# Swapping residues in a nanobody against an aldehyde-activating protein

The target is an aldehyde-activating protein from Pseudomonadota. The site is mostly loops, with a few helix and strand residues.

Target sequence: MTTQTYHGSCHCGQVRYEVDLDPAKLSGGKCNCSICRKTRNWSTSVQPGAFRLLSGEGAVTDYQFGTMSMHWPFCSRCGVRSYGHGDIPEMGGAFYSVQLACLDDIDDALLAAAPVTTCDGKGNDWMHPASPDQQKFL

Starting nanobody, 117 residues: QVQLQESGGGLVQPGGSLRLSCAASGSDISHLYMGWYRQAPGKQRELVAAITFGGGPNYADSVKGRFTISRDNAKNTVYLQMNSLKPEDTAVYYCTAIELEYLERYWGQGTQVTVSS

Here is the predicted structure of the unmutated complex.
């Protein structure tokens, strides 16, 4: 199975991008840490070469904190954070992350079949999943 | 706040070995990504090695096979074992820690490593 190009967007359409994903290897990550919980993160990560922003570069507010090594751009008009990116050398360098719920042309059956992994970042236990009760609301 | 203190630097001949230590205080390192950076004169600070909470190491290509990073959570200490040292390894070595929830980074004061024939 080879990679396919999918298209993602915010709600109002100002932010649009392409991402190359292998549907046979698709998985989604969630985390109970504060930023992920508040943004309802359900995402998959790719190498930078697999992501292309098509529009909306000037239409986002780019939320950053701490070392400013992670970017959470949300659409300035509709508020949707349809993708993110970062560069943390200790974690392997640069990456892009796309919200699976923001992909416009991916089959629902594929999303439903994608494994979900969770992380207990709030408990500072990044090697273990969130508790079963927490998973119900992530 | 996390305080980091390096030790173990010094002068060594090419082919020699040194073991750097980074003692942490103010927080338990079991929650932190730990790493070593180095900075040679006139160059930018560069990552040498990093280690995850679970002990998974990551190395710069220039040191793979010669350097080993490890952590001892009970002693709140991270180590860098440096073998087969070369003159190009000469630099100030800095311990670093990253807390991932809020992306806070801490640095030690640095320890000089000089490899000279």
């Amino acid at each position: 199975m080879t990679t396919q190009t999918y298209h993602g967007s915010c709600h109002c359409g100002q932010v649009r991008y392409e991402v190359d994903l292998d549907p046979a290897k698709l998985s989604g990550g969630k985390c109970n840490c504060s930023i992920c919980r508040k943004t309802r993160n359900w995402s998959t990560s790719v190498q930078p070469g697999a992501f292309r922003l098509l529009s909306g570069e000037g239409a986002v507010t780019d939320y950053q904190f701490g070392t400013m090594s992670m970017h959470w751009p949300f659409c300035s008009r509709c508020g949707v954070r349809s993708y993110g990116h970062g560069d943390i050398p200790e974690m392997g360098g640069a990456f892009y992350s796309v919200q699976l719920a923001c992909l416009d042309d991916i089959d629902d059956a594929l999303l439903a079949a994608a494994p979900v992994t969770t992380c207990d970042g709030k408990g500072n236990d990044w090697m273990h999943p969130a508790s079963p009760d927490q998973q119900k609301f992530l | 706040q996390v305080q980091l203190q390096e030790s173990g630097g010094g002068l060594v001949q090419p082919g020699g070995s040194l073991r750097l230590s980074c003692a942490a205080s103010g927080s338990d390192i079991s929650h932190l990504y730990m790493g070593w950076y180095r900075q040679a004169p006139g160059k930018q600070r560069e990552l040498v090695a990093a280690i995850t909470f679970g002990g998974g190491p990551n190395y710069a290509d220039s040191v793979k096979g010669r350097f080993t990073i490890s952590r001892d959570n009970a002693k709140n200490t991270v180590y860098l074992q440096m073998n087969s040292l070369k003159p190009e390894d000469t630099a100030v070595y800095y311990c670093t820690a990253i807390e991932l929830e809020y992306l806070e980074r801490y640095w030690g004061q640095g320890t000089q490593v000089t490899v000279s024939s």

Numbering runs sequentially along each chain and follows no antibody scheme. The site includes the target's Cys33 to Ile35, much of Phe65 to Trp72, the loop from Ile88 to Met91, and a patch around Trp126.

Every structure and every verdict on binding here comes from computation, with nothing measured. Each variant is built on the running best and compared with it, beginning with the starting nanobody. Swaps are always in the binder.

## Variant 1: Tyr33Phe

Tyr33, in CDR1, rests against the target's Glu90 and Met91. With phenylalanine, predicted affinity holds steady, and the swap is not kept. The ring touches the same pair, suggesting that the hydroxyl adds little.

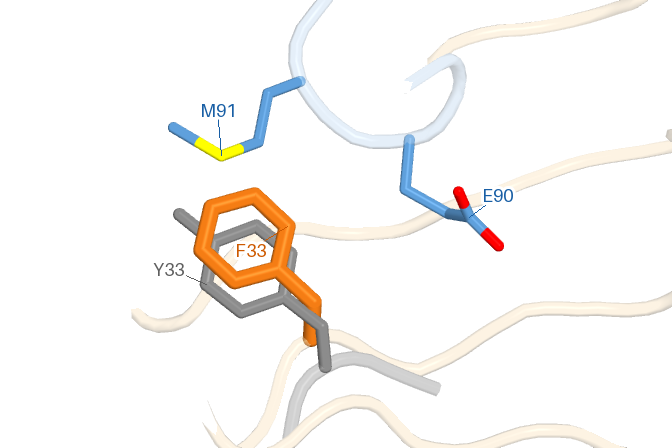
Tyr33Phe, with the old side chain gray, the new one orange, and the target's Glu90 and Met91 blue. The close-ups each come from a single predicted structure, whose polar contacts are dashed; the text follows the consensus of the predictions, so the two can differ.

## Variant 2: Ile98Leu

Ile98, in CDR3, lies against the target's Glu90. The modelled interface improves, making this the running best. Leucine only grazes target Thr67, Ile88 and Glu90, so the contacts do not explain the gain.

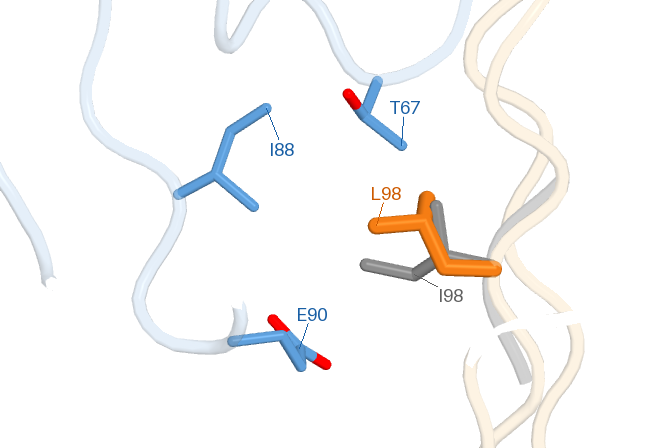
Ile98Leu beside target Thr67, Ile88 and Glu90.

## Variant 3: Thr96Asn/Arg105His

In CDR3, Thr96 brushes the target's Glu90, while Arg105 forms a salt bridge with it. Predicted affinity falls sharply, and both swaps are dropped. No reliable pose emerges, so new contacts cannot be read. Losing the charge pair may matter in this setting, but either swap could be responsible.

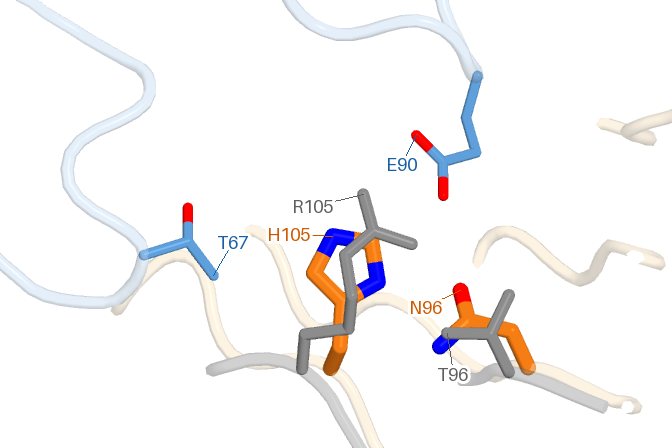
Thr96Asn/Arg105His with target Thr67 and Glu90.

## Variant 4: Leu98Gln/Arg105Ser

Leu98 lightly touches target Thr67, Ile88 and Glu90, and Arg105 pairs with that glutamate. The modelled interface deteriorates severely, leaving the running best in place. Again the binder cannot be placed with confidence. A polar residue at 98 and the missing charge may together unsettle CDR3.

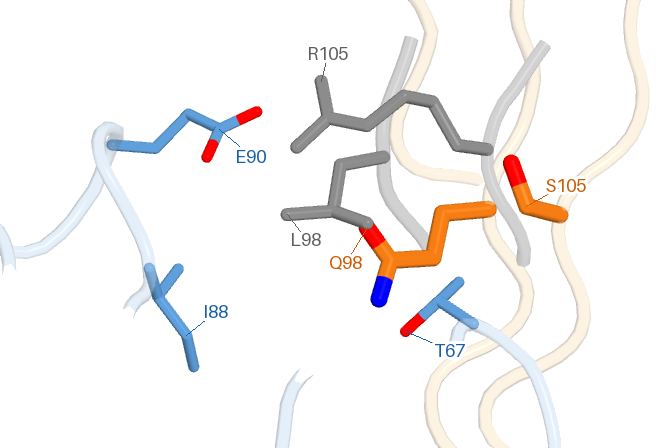
Leu98Gln/Arg105Ser near target Thr67, Ile88 and Glu90.

## Variant 5: Leu98Tyr/Tyr102Arg

Both CDR3 residues make only glancing contacts: Leu98 with target Thr67, Ile88 and Glu90, and Tyr102 with target Ser34, Phe65 and Gly66. Predicted affinity falls, so neither swap stays.

Tyr98 hydrogen-bonds to target Thr67 and Ser69 and presses on Thr67 and Ile88. Arg102 skims target Phe65 and Gly66, and binder His31 gains contact with target Asp125. These added contacts leave the loss unexplained.

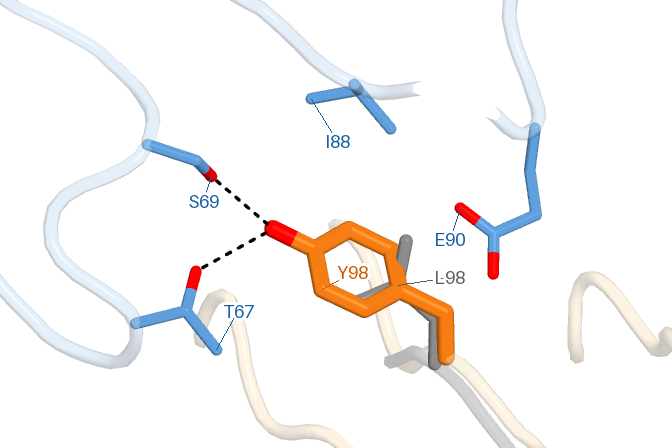
Leu98Tyr among target Thr67, Ser69, Ile88 and Glu90.

## Variant 6: Tyr33Ile/Gly54Ser

Tyr33 sits against target Glu90 and Met91, while Gly54, in CDR2, scarcely reaches target Met127. The pair improves the modelled interface and joins the running best. Ile33 keeps both partners, and Ser54 now settles against Met127. A more compact residue at 33, the added packing at 54, or both may help.

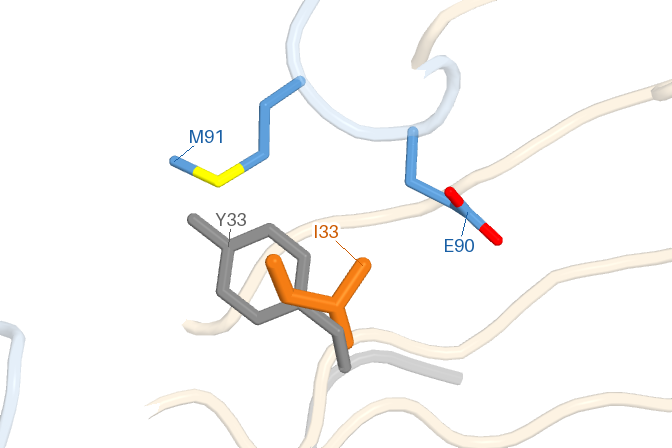
Tyr33Ile beside target Glu90 and Met91.

## Variant 7: Ile33Trp

Ile33 contacts the target's Glu90 and Met91. With tryptophan, predicted affinity falls, and isoleucine stays. Trp33 touches the same residues and binder Phe53 gains target Asp125, but binder Glu101 loses its contact with target Trp126 and its hydrogen bond to the Ser34 backbone. The bulky indole may nudge the binder enough to disturb CDR3.

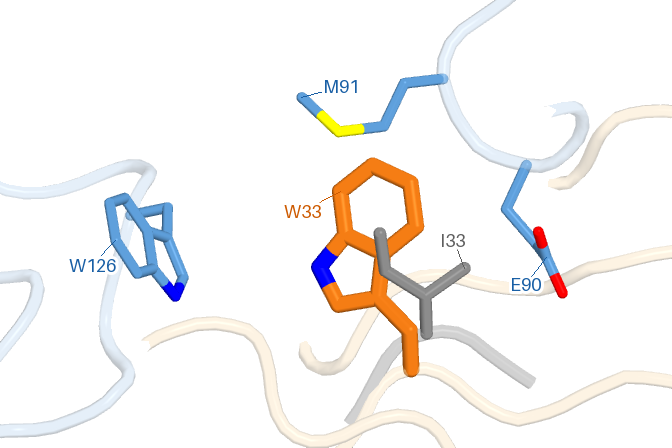
Ile33Trp with target Glu90, Met91 and Trp126.

## Variant 8: Leu32Tyr

Leu32, in CDR1, has no consistent contact with the target. Predicted affinity is essentially unchanged, and leucine remains. Tyr32 finds no steady partner either. Elsewhere, binder His31 gains a hydrogen bond to target Asn124, and binder Leu98 and Arg105 settle against target Glu90 and Thr67 respectively, without evident benefit.

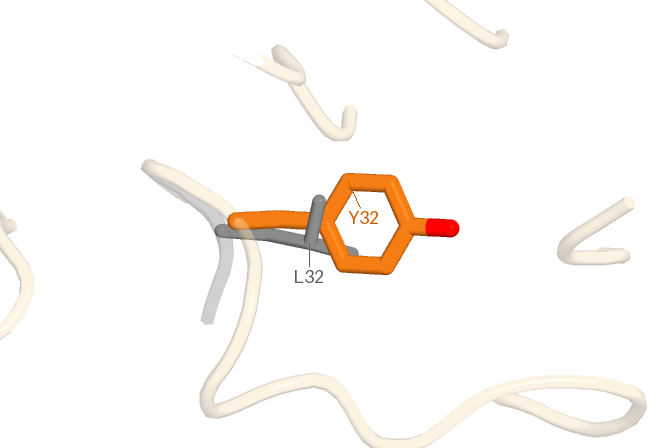
Leu32Tyr, with no target residue close enough to draw.

## Variant 9: Phe53Tyr

Phe53, in CDR2, leans on target Trp126 and Met127. The modelled interface neither improves nor deteriorates, so the swap is left behind. Tyrosine keeps both contacts, probably through the ring the two residues share.

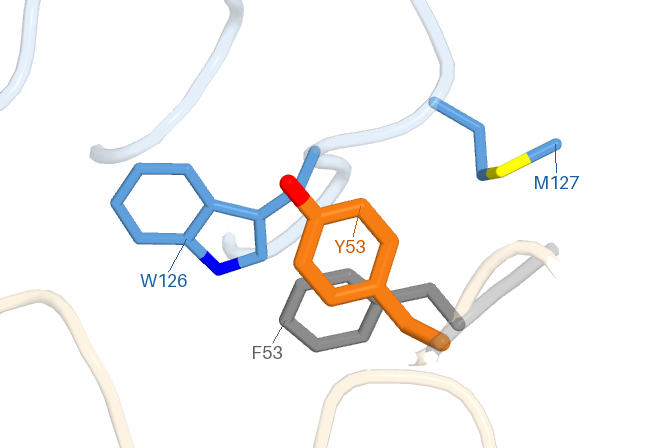
Phe53Tyr beside target Trp126 and Met127.

## Variant 10: Thr52Leu/Glu101Asp

Thr52, in CDR2, has no steady target partner. Glu101, in CDR3, touches target Cys33 and Trp126 and hydrogen-bonds to both the backbone and side chain of Ser34. Predicted affinity rises, and both swaps enter the running best.

Asp101 preserves those interactions, Leu52 grazes target Glu90 and Met91, and binder Tyr102 now rests on target Ser34. The shorter acid may hold its hydrogen bonds with less flexibility, though its effect cannot be separated from that of Leu52.

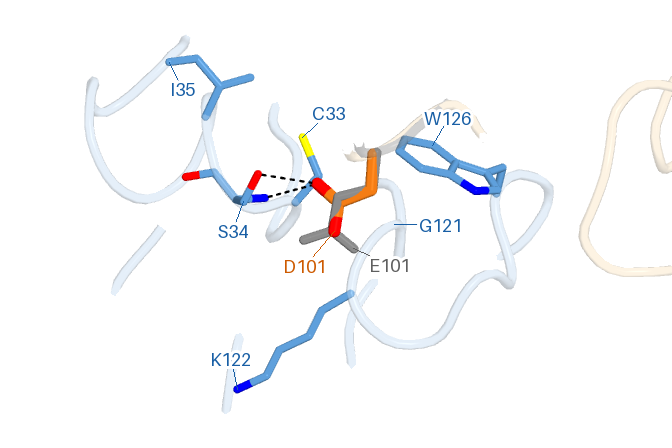
Glu101Asp with target Cys33, Ser34, Ile35, Gly121, Lys122 and Trp126.

## Variant 11: Leu100Ile/Arg105Ile

In CDR3, Leu100 nestles against target Met91 and Trp126, and Arg105 makes its salt bridge to target Glu90. A steep fall in predicted affinity rules this variant out, and no dependable pose remains. Isoleucine branches closer to the backbone and may fit poorly at 100, but the swap at 105 could also contribute.

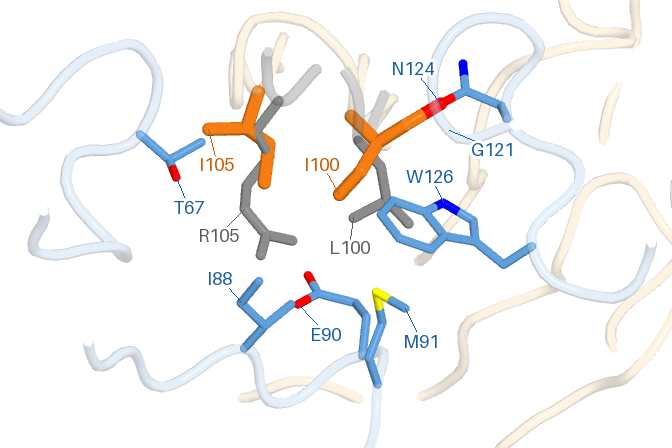
Leu100Ile/Arg105Ile with target Thr67, Ile88, Glu90, Met91, Gly121, Asn124 and Trp126.

## Variant 12: His31Phe/Leu103Met

His31, in CDR1, touches target Asn124 and hydrogen-bonds to its backbone. Leu103, in CDR3, contacts target Phe65, Met70 and Trp72 and shares a backbone-to-backbone hydrogen bond with Thr67. Predicted affinity stays level, and the running best stands.

Phe31 retains the packing without the hydrogen bond. Met103 keeps its backbone bond and trades target Trp72 for Ile88, suggesting that this hydrophobic patch accepts more than one shape.

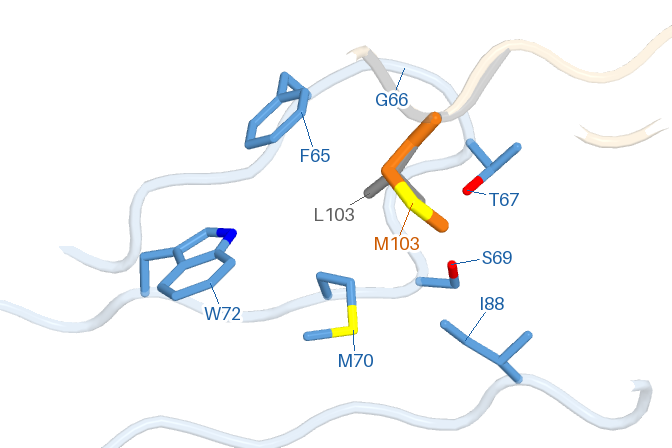
Leu103Met with target Phe65, Gly66, Thr67, Ser69, Met70, Trp72 and Ile88.

## Variant 13: Phe53Leu/Leu100Gln

Both old residues touch target Trp126, with Phe53 also reaching Met127 and Leu100 reaching Met91. The modelled interface deteriorates, and the pair is discarded.

The pose shifts: Leu53 meets target Asn124 and Asp125, and Gln100 meets Asn124. Binder His31, Ile33 and Ser54 also make new interactions in that stretch, while Ile33 loses target Met91 and binder Asp101 loses target Trp126. Polar glutamine is plausibly a poor match for leucine's hydrophobic partners, although this variant alone cannot assign the loss.

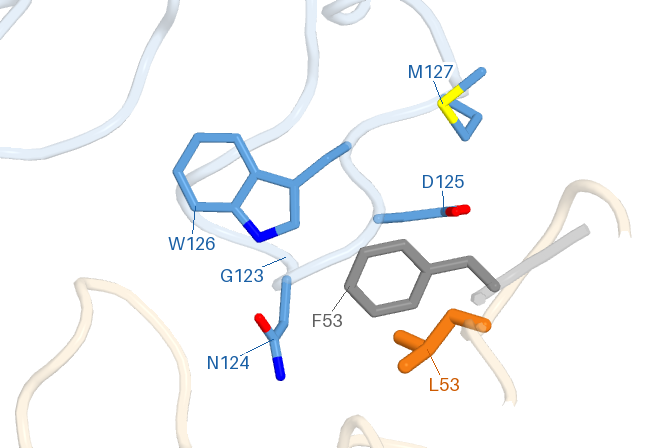
Phe53Leu along target Gly123 to Met127.

## Variant 14: His31Ser/Asn58Leu

His31 touches target Asn124 and bonds to its backbone, while Asn58, in CDR2, hydrogen-bonds to the backbone of target Glu90. Predicted affinity falls, and neither swap is kept. Ser31 and Leu58 touch the same partners without those bonds. Because variant 12 tolerates losing the bond at 31, Asn58 is the likelier loss, though serine's small size may also cost something.

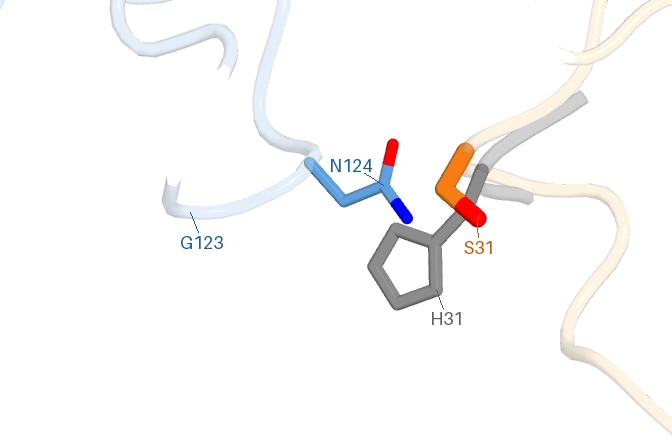
His31Ser near target Gly123 and Asn124.

## Variant 15: Phe53Leu/Arg105Ser

Phe53 lies against target Trp126 and Met127, and Arg105 pairs with target Glu90. Predicted affinity is about the same, so the running best is retained.

Leu53 moves to target Asn124 and Asp125, and Ser105 just brushes target Thr67. Binder His31 and Ser54 gain hydrogen bonds to Asn124 and Asp125 respectively. Binder His31, Ile33 and Asp101 lose their packing on target Asn124, Met91 and Trp126.

The salt bridge is thus dispensable here, perhaps because the new bonds compensate. The result also points to Leu100Gln as the likely problem in variant 13.

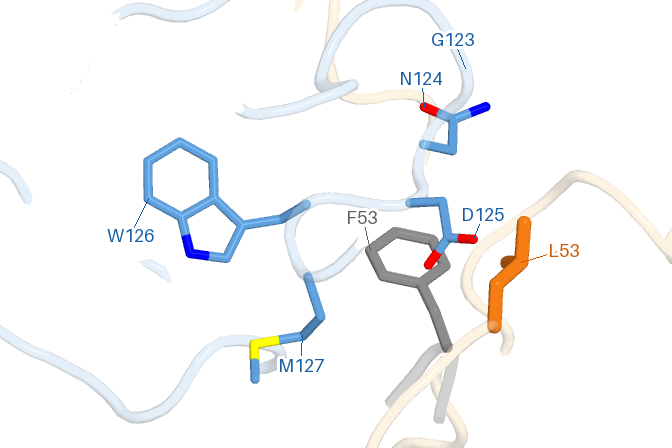
Phe53Leu with target Gly123, Asn124, Asp125, Trp126 and Met127.

## Variant 16: Gly56Thr

Gly56, in CDR2, makes no lasting target contact. The modelled interface holds its ground, and the swap is not adopted. Threonine also lacks a steady partner, which probably explains the indifference.

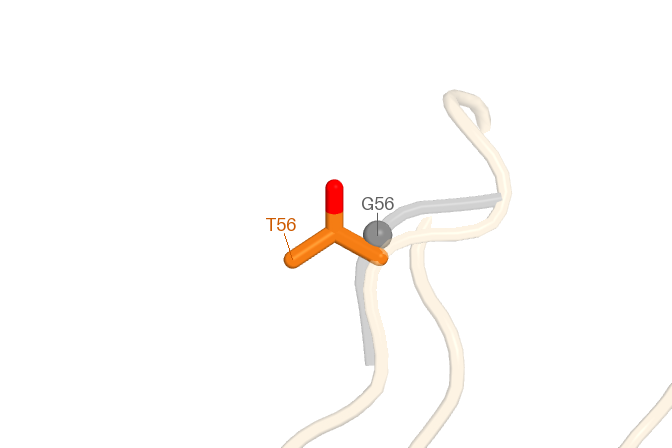
Gly56Thr, with no target residue near enough to show.

## The overall best design

Variant 10 is the overall best, carrying Tyr33Ile/Thr52Leu/Gly54Ser/Ile98Leu/Glu101Asp. Its interface is confidently modelled, and its predicted affinity is far above that of the starting nanobody.

Final sequence: QVQLQESGGGLVQPGGSLRLSCAASGSDISHLIMGWYRQAPGKQRELVAAILFSGGPNYADSVKGRFTISRDNAKNTVYLQMNSLKPEDTAVYYCTALELDYLERYWGQGTQVTVSS

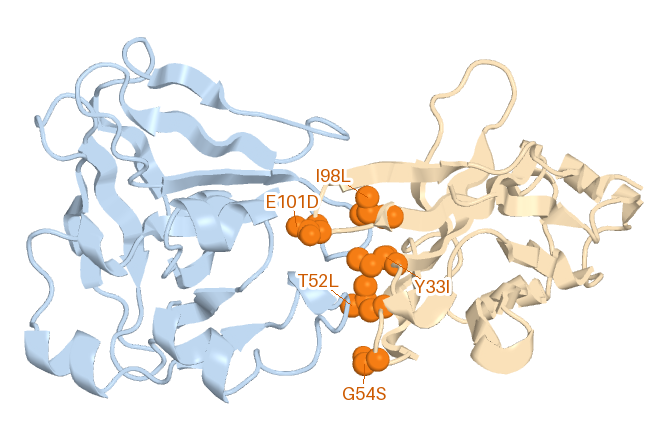
The final complex, with the target pale blue, the binder pale orange, and side chains that differ from the start as orange spheres.

## What this target wants from a binder

The predictions favor surrounding the target's loop at Glu90 and Met91. Binder Ile33, Ala50 and framework Leu47 supply packing, while framework Tyr37 and Asn58 supply hydrogen bonds. Positions 37, 47 and 50 are untested. Arg105 adds a salt bridge and seems prudent to keep: every severe loss involves replacing it, though always alongside another swap, and one variant does well enough without it.

Around that loop, the models favor leucine at binder position 100 against target Met91 and Trp126, a hydrophobic residue at 103 against Phe65 and Met70, and an acid at 101 bonding to Ser34. Either phenylalanine or tyrosine serves at 53. Leucine at 98 is the only gain traced to a single swap, since Ile33 arrives with Ser54 and Leu52 with Asp101.

The predictions argue against tryptophan at 33. Less certainly, because the swaps are paired, they also discourage glutamine or tyrosine at 98, replacing Leu100, and giving up the hydrogen bond from Asn58. Extra contacts alone do not ensure that predicted affinity rises.